The binder, a nanobody, covers a mostly helical surface of a bacterial protein, the peptidase M15A C-terminal domain-containing protein, along with parts of the adjoining loops. Every structure here comes from a model and every binding outcome is a prediction scored on such structures; nothing has been measured.

Target sequence: MERLNKINDIDIAPHFKLSEFACPCCKRVMLHPLLLKKLVEFRAIIKKPIYITSGYRCSEYNQKVGGIKSSYHLLGLAADIQVEGVSALDLLEYAEMINFAGIGFYEKKNFLHLDVRPTKLARWRG

Starting nanobody sequence: QVQLQESGGGLVQAGGSLRLSCAASGSISTIYIGGWYRQAPGKQREFVAISYEEFANYAGSVKGRFTISRDNAKNTVYLQMNSLEPEDTAVYYCNVEDTNGEYWGQGTQVTVSA

Predicted structure:
Amino acid sequence: MERLNKINDIDIAPHFKLSEFACPCCKRVMLHPLLLKKLVEFRAIIKKPIYITSGYRCSEYNQKVGGIKSSYHLLGLAADIQVEGVSALDLLEYAEMINFAGIGFYEKKNFLHLDVRPTKLARWRG
Amino acid sequence: QVQLQESGGGLVQAGGSLRLSCAASGSISTIYIGGWYRQAPGKQREFVAISYEEFANYAGSVKGRFTISRDNAKNTVYLQMNSLEPEDTAVYYCNVEDTNGEYWGQGTQVTVSA
């Protein structure tokens, strides 16, 4: 796990390292390039660091945290994000502007789920 | 040291067009992100447009009327503004990121009269 963490400690885009998207359980990472590109746009628009609270999840970790079997986190298509000092409600407006295919709004936990699913657009409240 | 120079602003009647330019000079490297923001009197600075790789994205209020583009050979970012409305009146600021950092221009005034 420490070896994978060191290997993935690389810059893959402005303001993002690959290791930020790794599964905390196994330190493996999957990250779709479209998700990364939209997150770069998001970061550039808001001009504040984005904290990736959850990126890729392996099947074991996804089950442990109560994720659904069809979760896009399992495919590297999703990220849960927070921005210090910015409410998830304020971030939602920017996420809609950037046109993420999936947007989950978690008001009480103050984060957004963002994904680039290949299916119809999805919007929900958690 | 990097310097950004905005140009192309001015006074235009509603329905008209302007093209803003933002030329980067000095120790600038390859521009990865180019963007435009604006600030009307008494309001907060707001996002207008951004260019990153093949993507361009726009604030809802300008989508379909404004087009961002870049000429990396000239280290220049452009904003074509069509069908201008009085609500577009603001100081427009260029924002550029390269491999070394992020830079802001000093702004160019755009005034749209009824």

Residues are counted sequentially along each chain, not by an antibody numbering scheme.

The covered surface has a greasy centre and a charged rim. Target residues Val40, Ala44, Ile45, Met97 and Ile98 supply nonpolar helical surface, and Pro14 adds a nonpolar patch from a loop. Around them lie the positive charges of Lys37, Lys38 and Lys47 and the negative charge of Glu41.

In the starting design, the second binding loop (CDR2) does much of the work. Binder Tyr52 rests against Pro14, Lys37 and Val40, Glu53 and Glu54 both form salt bridges with Lys37, Phe55 lies against Lys37 and Glu41, and Asn57 hydrogen-bonds to Glu41. From CDR1, Ile33 meets Pro14 and Ala44. From CDR3, Asn95, Glu97 and Glu102 gather around Lys47, with Glu97 also reaching His15. Framework residues Tyr37, Phe47 and Trp104 complete the contact.

Each variant below is compared with the template, meaning the best design so far. A variant predicted to bind better becomes the new template; otherwise the template stays as it is.

## Variant 1: Glu53Trp

Binding to the target after the CDR2 substitution Glu53Trp is predicted to be reduced, tentatively. In the template, Glu53 forms a salt bridge with target Lys37. The model finds no dependable placement for Trp53, so its own contacts cannot be read. The likely reason is the lost charge: tryptophan is neutral and cannot pair with the lysine as glutamate does. The starting design remains the template.

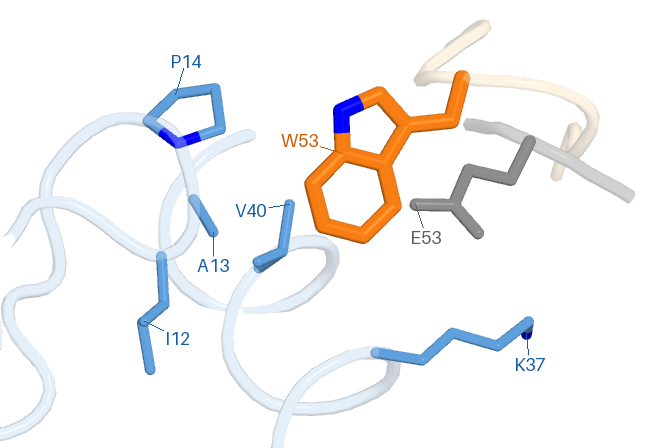
Glu53Trp in close-up, with the old side chain in gray, the new one in orange and target residues, including Pro14, Lys37 and Val40, in blue. These views use one predicted model apiece and draw its polar contacts as dashes; the discussion ignores those that don't recur across predictions.

## Variant 2: Glu54Gln

Predicted binding strength for the Glu54Gln variant, also in CDR2, seems lower than for the template. Glu54 is the second acid paired with target Lys37. Glutamine is nearly the same size but carries no charge, and the model gives it no reliable position. Loss of the negative charge opposite a lysine is a plausible cause, since little else about the side chain changes. The template is kept.

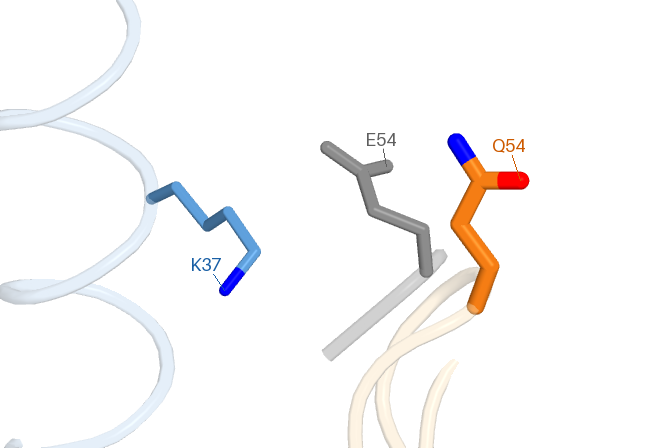
Glu54Gln in close-up, beside target Lys37.

## Variant 3: Tyr52Trp

Our model suggests that Tyr52Trp, a CDR2 substitution, hinders recognition of the target. The original tyrosine lies against target residues Pro14, Lys37 and Val40, bridging the loop and the helix. Tryptophan is also aromatic, yet its placement here is too uncertain to interpret. Its greater bulk may fit poorly in a space that tyrosine already fills, though no contacts are available to confirm this. The template does not change.

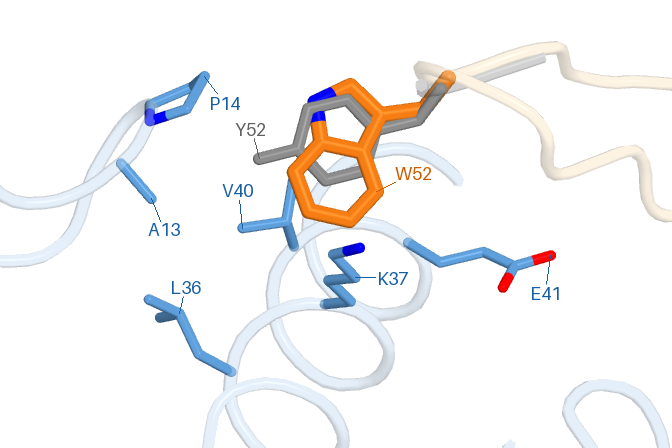
Tyr52Trp in close-up, among target residues Pro14, Lys37, Val40 and Glu41.

## Variant 4: Asn57Tyr

Binding-wise, the Asn57Tyr variant is predicted to be unchanged. Asn57, near the end of CDR2, hydrogen-bonds to target Glu41. Tyr57 keeps that hydrogen bond and also lies against the same glutamate. Elsewhere, binder Asn95 gains contact with Lys47, while Ile50 loses Ala44 and Phe55 loses Glu41. Retaining a neutral, polar partner for Glu41 may explain why the larger side chain is tolerated, with the gains and losses roughly offsetting each other. With no predicted advantage, the substitution is not carried forward.

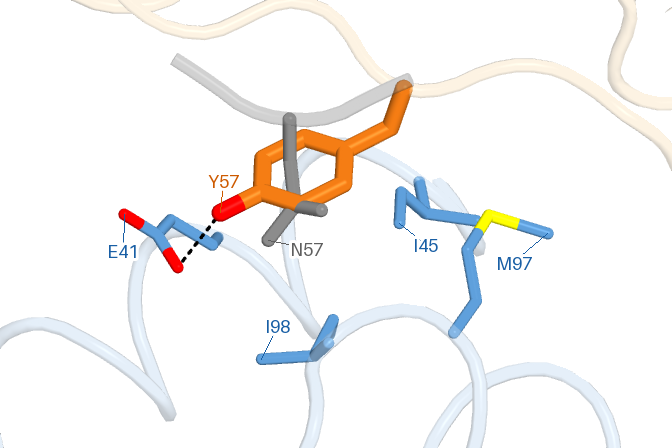
Asn57Tyr in close-up, near target residues Glu41, Ile45, Met97 and Ile98.

## Variant 5: Phe55Met

Phe55Met, in the middle of CDR2, may render the binder far more potent at binding the target than the template, according to the prediction. The listed contacts do not show why: Phe55 lies against target Lys37 and Glu41, and Met55 touches the same two residues. Both side chains are nonpolar, but methionine is not aromatic and is more flexible. That difference may suit this charged stretch of helix better, although the contacts alone cannot establish it. The design with Met55 becomes the new template.

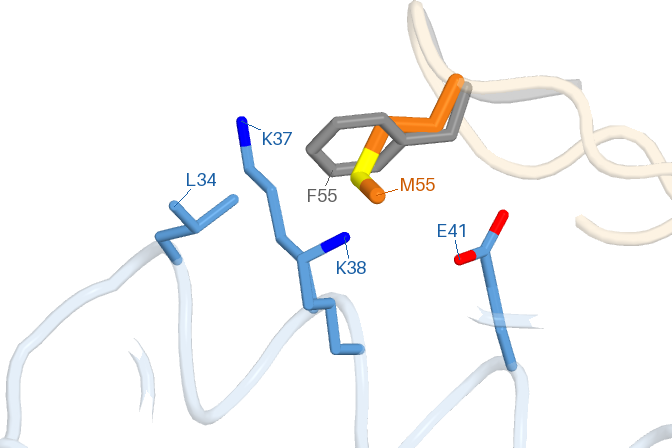
Phe55Met in close-up, over target residues Leu34, Lys37, Lys38 and Glu41.

## Variant 6: Tyr52Asn

Under Tyr52Asn, the predicted affinity of this binder moves sharply downward. In the current template, Tyr52 touches target Pro14, Lys37, Val40 and Glu41. The model cannot place Asn52 with any assurance, so no replacement contacts can be described. Asparagine is smaller, polar and not aromatic, and it probably cannot cover the surface that tyrosine spans. The Met55 design stays as the template.

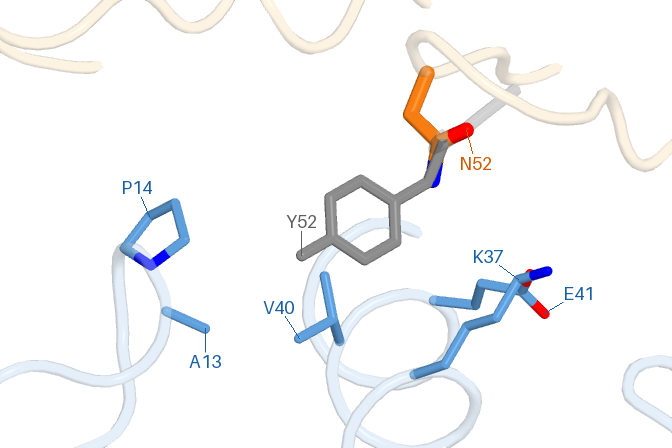
Tyr52Asn in close-up, with target residues Pro14, Lys37, Val40 and Glu41.

## Variant 7: Tyr52Arg

Binding to the target after Tyr52Arg, at the same CDR2 position, is predicted to be greatly reduced, tentatively. Where Tyr52 is in broad contact with Pro14, Lys37, Val40 and Glu41, Arg52 only grazes Val40, Glu41 and Ala44. The disturbance spreads: Glu53 loses its salt bridge with Lys37, and Met55 loses contact with both Lys37 and Glu41. Two gains, a hydrogen bond from the Tyr37 side chain to the backbone of target Ile45 and contact between Asn95 and Lys47, do not appear to compensate. Arginine brings a positive charge near Lys37 and gives up the aromatic ring, which may account for the poor fit. The template is retained.

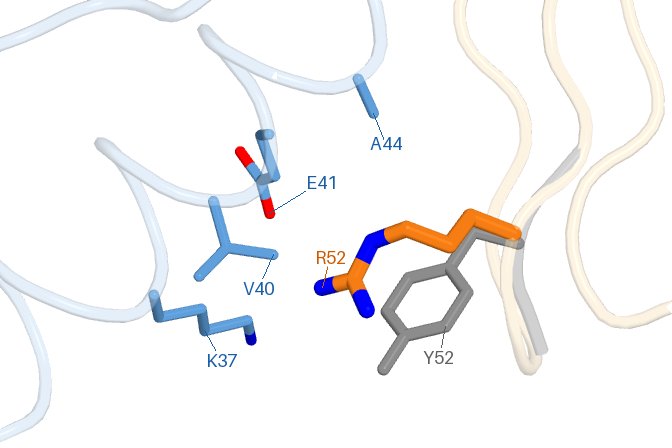
Tyr52Arg in close-up, with the old binder laid onto the new pose, near target residues Lys37, Val40, Glu41 and Ala44.

## Variant 8: Gly34Ala

Predicted binding strength for the Gly34Ala variant, in CDR1, seems higher than for the template. Neither Gly34 nor Ala34 makes a steady contact with the target, so any benefit must be indirect. The visible change is next door, where binder Ile33 gains contact with target Pro14 and Val40. The added methyl group may help position that neighbour, though this is an inference from the altered contacts. The substitution is carried forward, and the template now contains Ala34 and Met55.

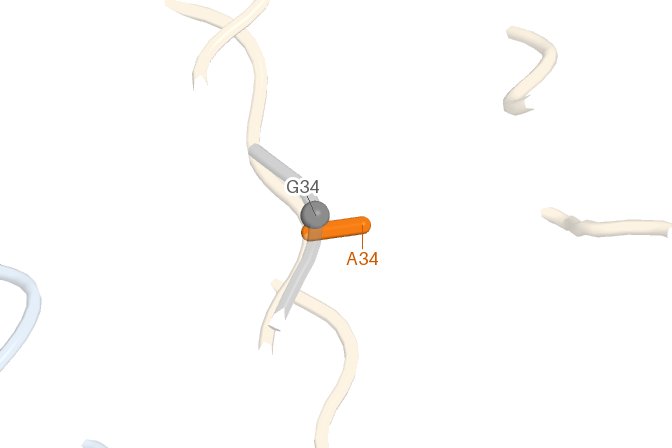
Gly34Ala in close-up, with no target residue close enough to be drawn.

## Variant 9: Glu53Arg

Our model suggests that Glu53Arg, in CDR2, strongly hinders recognition of the target. Glu53 both touches target Lys37 and forms a salt bridge with it. Arg53 has no trustworthy position in the model, so its contacts remain unknown. The chemistry offers a straightforward inference: the substitution replaces an attractive charge with one that repels the lysine. The template remains the Ala34 and Met55 design.

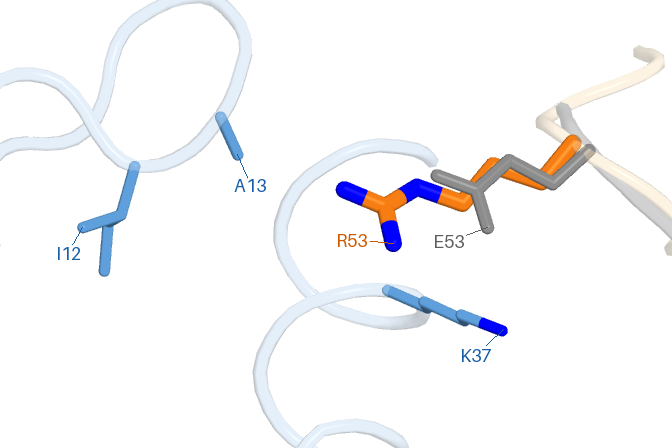
Glu53Arg in close-up, with the variant laid onto the earlier design's pose, near target residues Ile12, Ala13 and Lys37.

## Variant 10: Ile33Tyr

Binding-wise, the Ile33Tyr variant is predicted to be severely impaired. In CDR1, Ile33 sits against target Pro14, Val40 and Ala44, a nonpolar set. Tyr33 keeps only Ala44 and adds a hydrogen bond to Lys47. Tyr37 gains a side-chain hydrogen bond to the backbone of Ile45, and Asn57 gains contact with the side of Glu41. However, Tyr52 loses Pro14 and Glu41, and Met55 also loses Glu41. The larger, more polar tyrosine probably suits this greasy spot less well than isoleucine, and the new hydrogen bonds do not seem to make up for it. The template is unchanged.

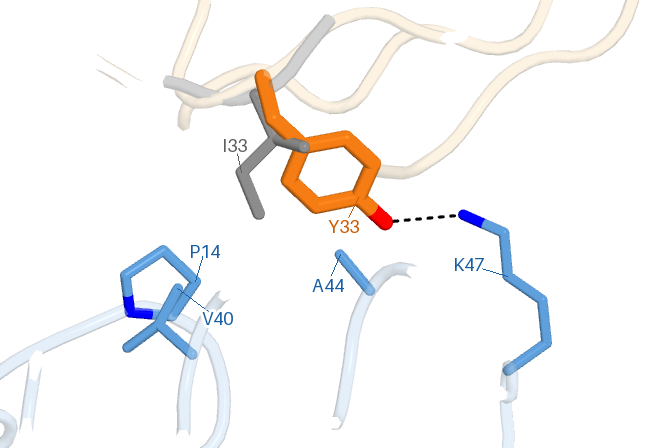
Ile33Tyr in close-up, with target residues Pro14, Val40, Ala44 and Lys47.

## Variant 11: Ala59Pro

Ala59Pro, at the edge of CDR2, may render the binder less potent at binding the target than the template, by prediction. The position itself says little, because both Ala59 and Pro59 make only marginal contact with target Met97. The losses lie elsewhere: Ile33 no longer meets Val40, Tyr52 no longer meets Glu41, and Asn57 no longer meets Ile98. These changes suggest an indirect effect on neighbouring parts of the interface, but the contacts do not reveal how it arises. The substitution is not kept.

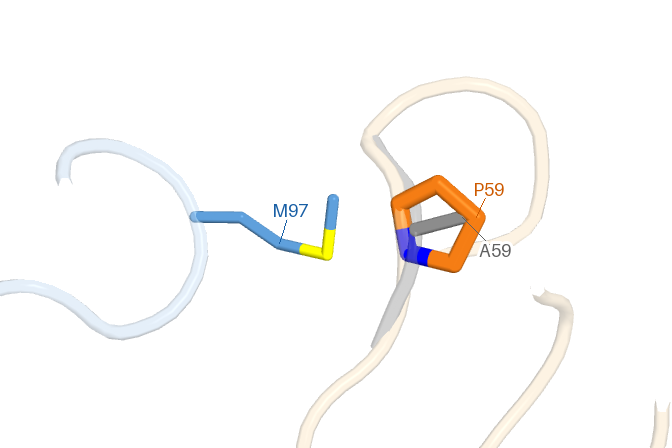
Ala59Pro in close-up, near target Met97.

## Variant 12: Tyr32Leu

Under Tyr32Leu, in CDR1, the predicted affinity of this binder moves upward. Both the old tyrosine and the new leucine lie against target Pro14, and no other contact is seen to change. The contact pattern therefore does not explain the gain. Leucine is smaller and wholly nonpolar, which may suit a proline surface, but this remains a cautious inference. Leu32 joins Ala34 and Met55 in the new template.

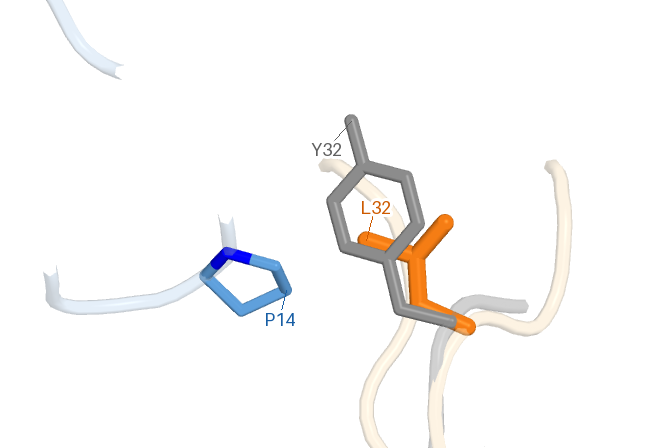
Tyr32Leu in close-up, against target Pro14.

## Variant 13: Asn57Phe

Binding to the target after Asn57Phe, in CDR2, is predicted to be greatly reduced, tentatively. Asn57 hydrogen-bonds to target Glu41 and touches Ile98. Phe57 keeps Ile98 and adds Ile45 and Met97, but the hydrogen bond disappears. Glu97 gains a salt bridge with Lys47, while Ile33 loses Val40 and Ala44, and Ile50 loses Ile45. The extra nonpolar contact evidently does not rescue the prediction. A likely reason is that phenylalanine has no polar group to offer Glu41, unlike asparagine or the tyrosine tried earlier. The template stands.

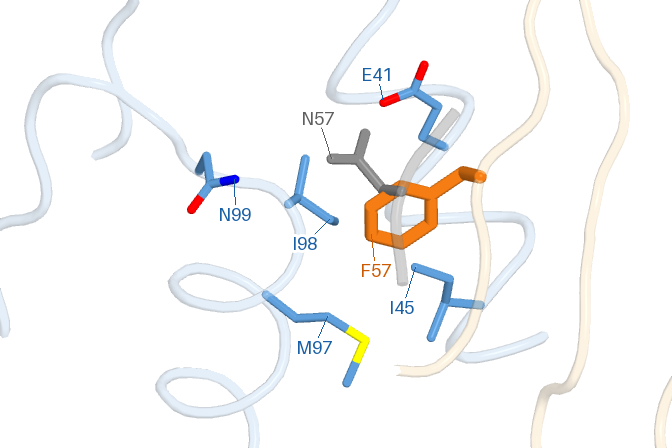
Asn57Phe in close-up, among target residues Glu41, Ile45, Met97 and Ile98.

## Variant 14: Tyr52Ser

Predicted binding strength for the Tyr52Ser variant seems far lower than for the template. Tyr52 again contributes contact with target Pro14, Lys37, Val40 and Glu41. Ser52 cannot be positioned convincingly, so what replaces those contacts is unknown. Serine is small and polar and has no ring, so it probably leaves much of this surface uncovered. Tyr52 stays in the template.

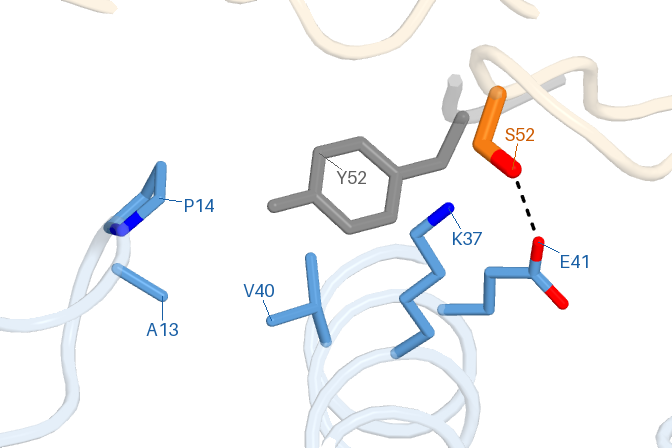
Tyr52Ser in close-up, with target residues Pro14, Lys37, Val40 and Glu41.

## Variant 15: Ala59Glu

Our model suggests that Ala59Glu, in CDR2, strongly hinders recognition of the target. As with alanine, the glutamate makes only slight contact with target Met97, and no other contact change is seen. The size of the predicted loss is therefore not explained by the contacts. A charged side chain beside a nonpolar methionine is one possible source of trouble, but the evidence is thin. Ala59 is retained.

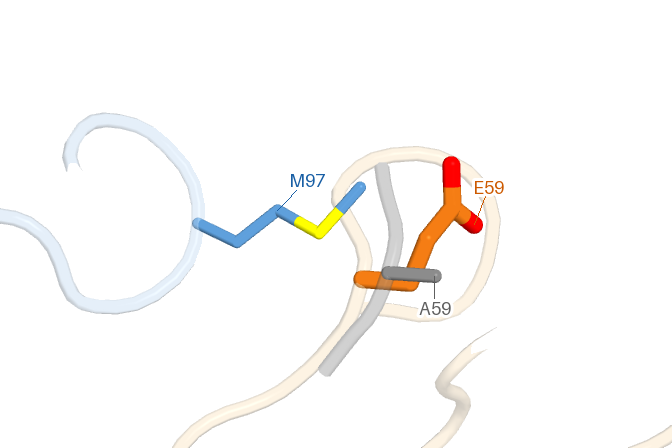
Ala59Glu in close-up, near target Met97.

## Variant 16: Asn57Asp

Binding-wise, the Asn57Asp variant is predicted to be severely impaired. Asn57 offers target Glu41 a neutral hydrogen-bonding partner and also touches Ile98. Asp57 is almost the same size, still touches both residues and gains a salt bridge with Lys38. It also places a negative charge close to that of Glu41, and the hydrogen bond is gone. Elsewhere, Tyr37 loses its contact with Lys47. Repulsion between the two acids probably outweighs the new salt bridge. The template keeps Asn57.

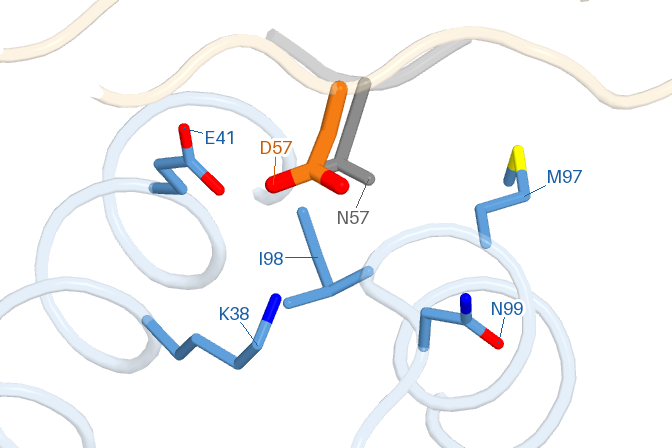
Asn57Asp in close-up, near target residues Lys38, Glu41, Met97 and Ile98.

## Variant 17: Asn57Gly

Asn57Gly, at the same CDR2 position, may render the binder far less potent at binding the target than the template, again by prediction. Gly57 keeps only a faint contact with target Glu41, losing both the hydrogen bond and the contact with Ile98. Met55 gains contact with Leu34, which does not appear to compensate. Glycine has no side chain with which to engage Glu41, and that is the simplest inference for the loss. The template is unchanged.

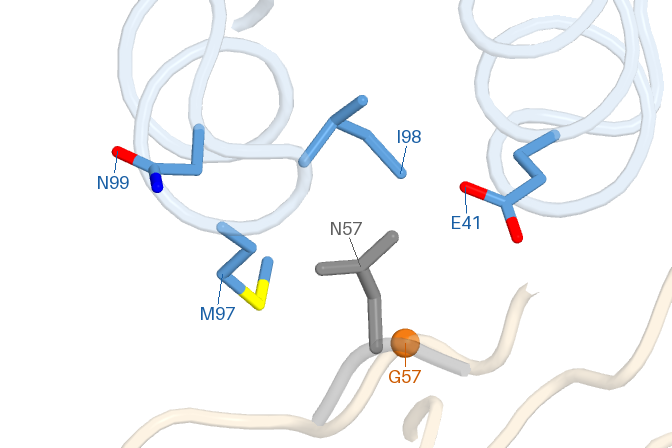
Asn57Gly in close-up, with target residues Glu41, Met97, Ile98 and Asn99.

## The best design

The best design overall carries three substitutions relative to the start: Tyr32Leu, Gly34Ala and Phe55Met. It is predicted to bind far better than the starting nanobody, and the model places its interface with confidence.

Final nanobody sequence: QVQLQESGGGLVQAGGSLRLSCAASGSISTILIAGWYRQAPGKQREFVAISYEEMANYAGSVKGRFTISRDNAKNTVYLQMNSLEPEDTAVYYCNVEDTNGEYWGQGTQVTVSA

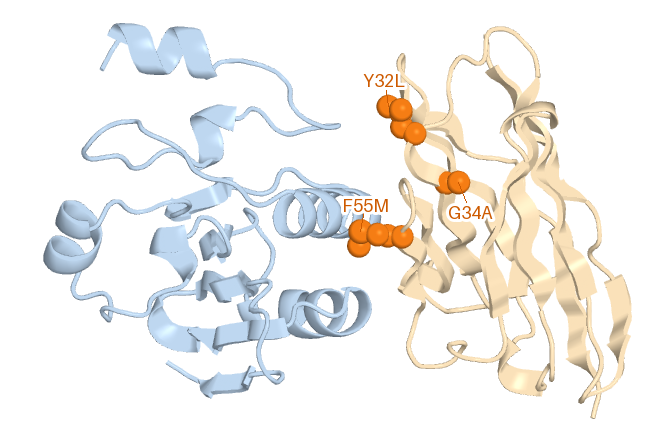
The whole final complex, with the target in pale blue, the binder in pale orange and the side chains that differ from the start as orange spheres.

## What this target wants from a binder

The predictions favor a CDR2 that matches the target's charges closely. Binder positions 53 and 54 face Lys37 and appear to need acids: both replacements at 53 and the neutral glutamine at 54 are predicted to weaken binding. Position 52 favors tyrosine, which spans Pro14, Lys37, Val40 and Glu41. Small polar side chains and arginine fare much worse there, and even tryptophan is disfavored.

Position 57 calls for a neutral side chain that can hydrogen-bond to Glu41. Asparagine serves well, and tyrosine looks equivalent, though it was tried only in the starting design. Side chains that lose this bond, whether nonpolar, acidic or absent, are best avoided. At position 55, methionine is strongly preferred over phenylalanine, for reasons the contacts leave open. Position 59 favors small alanine over proline or glutamate, again without a clear contact-based explanation.

In CDR1, the predictions favor leucine at 32 against Pro14, isoleucine at 33 against Pro14, Val40 and Ala44, and alanine at 34 as indirect support. Tyrosine at 33 is best avoided.

Around Lys47, the modelled interface relies on Asn95 and Glu102, with Tyr37 and Trp104 alongside, while Glu97 reaches His15 and Phe47 covers Ile45 and Met97. None of these positions was varied, so their importance is inferred only from their contacts.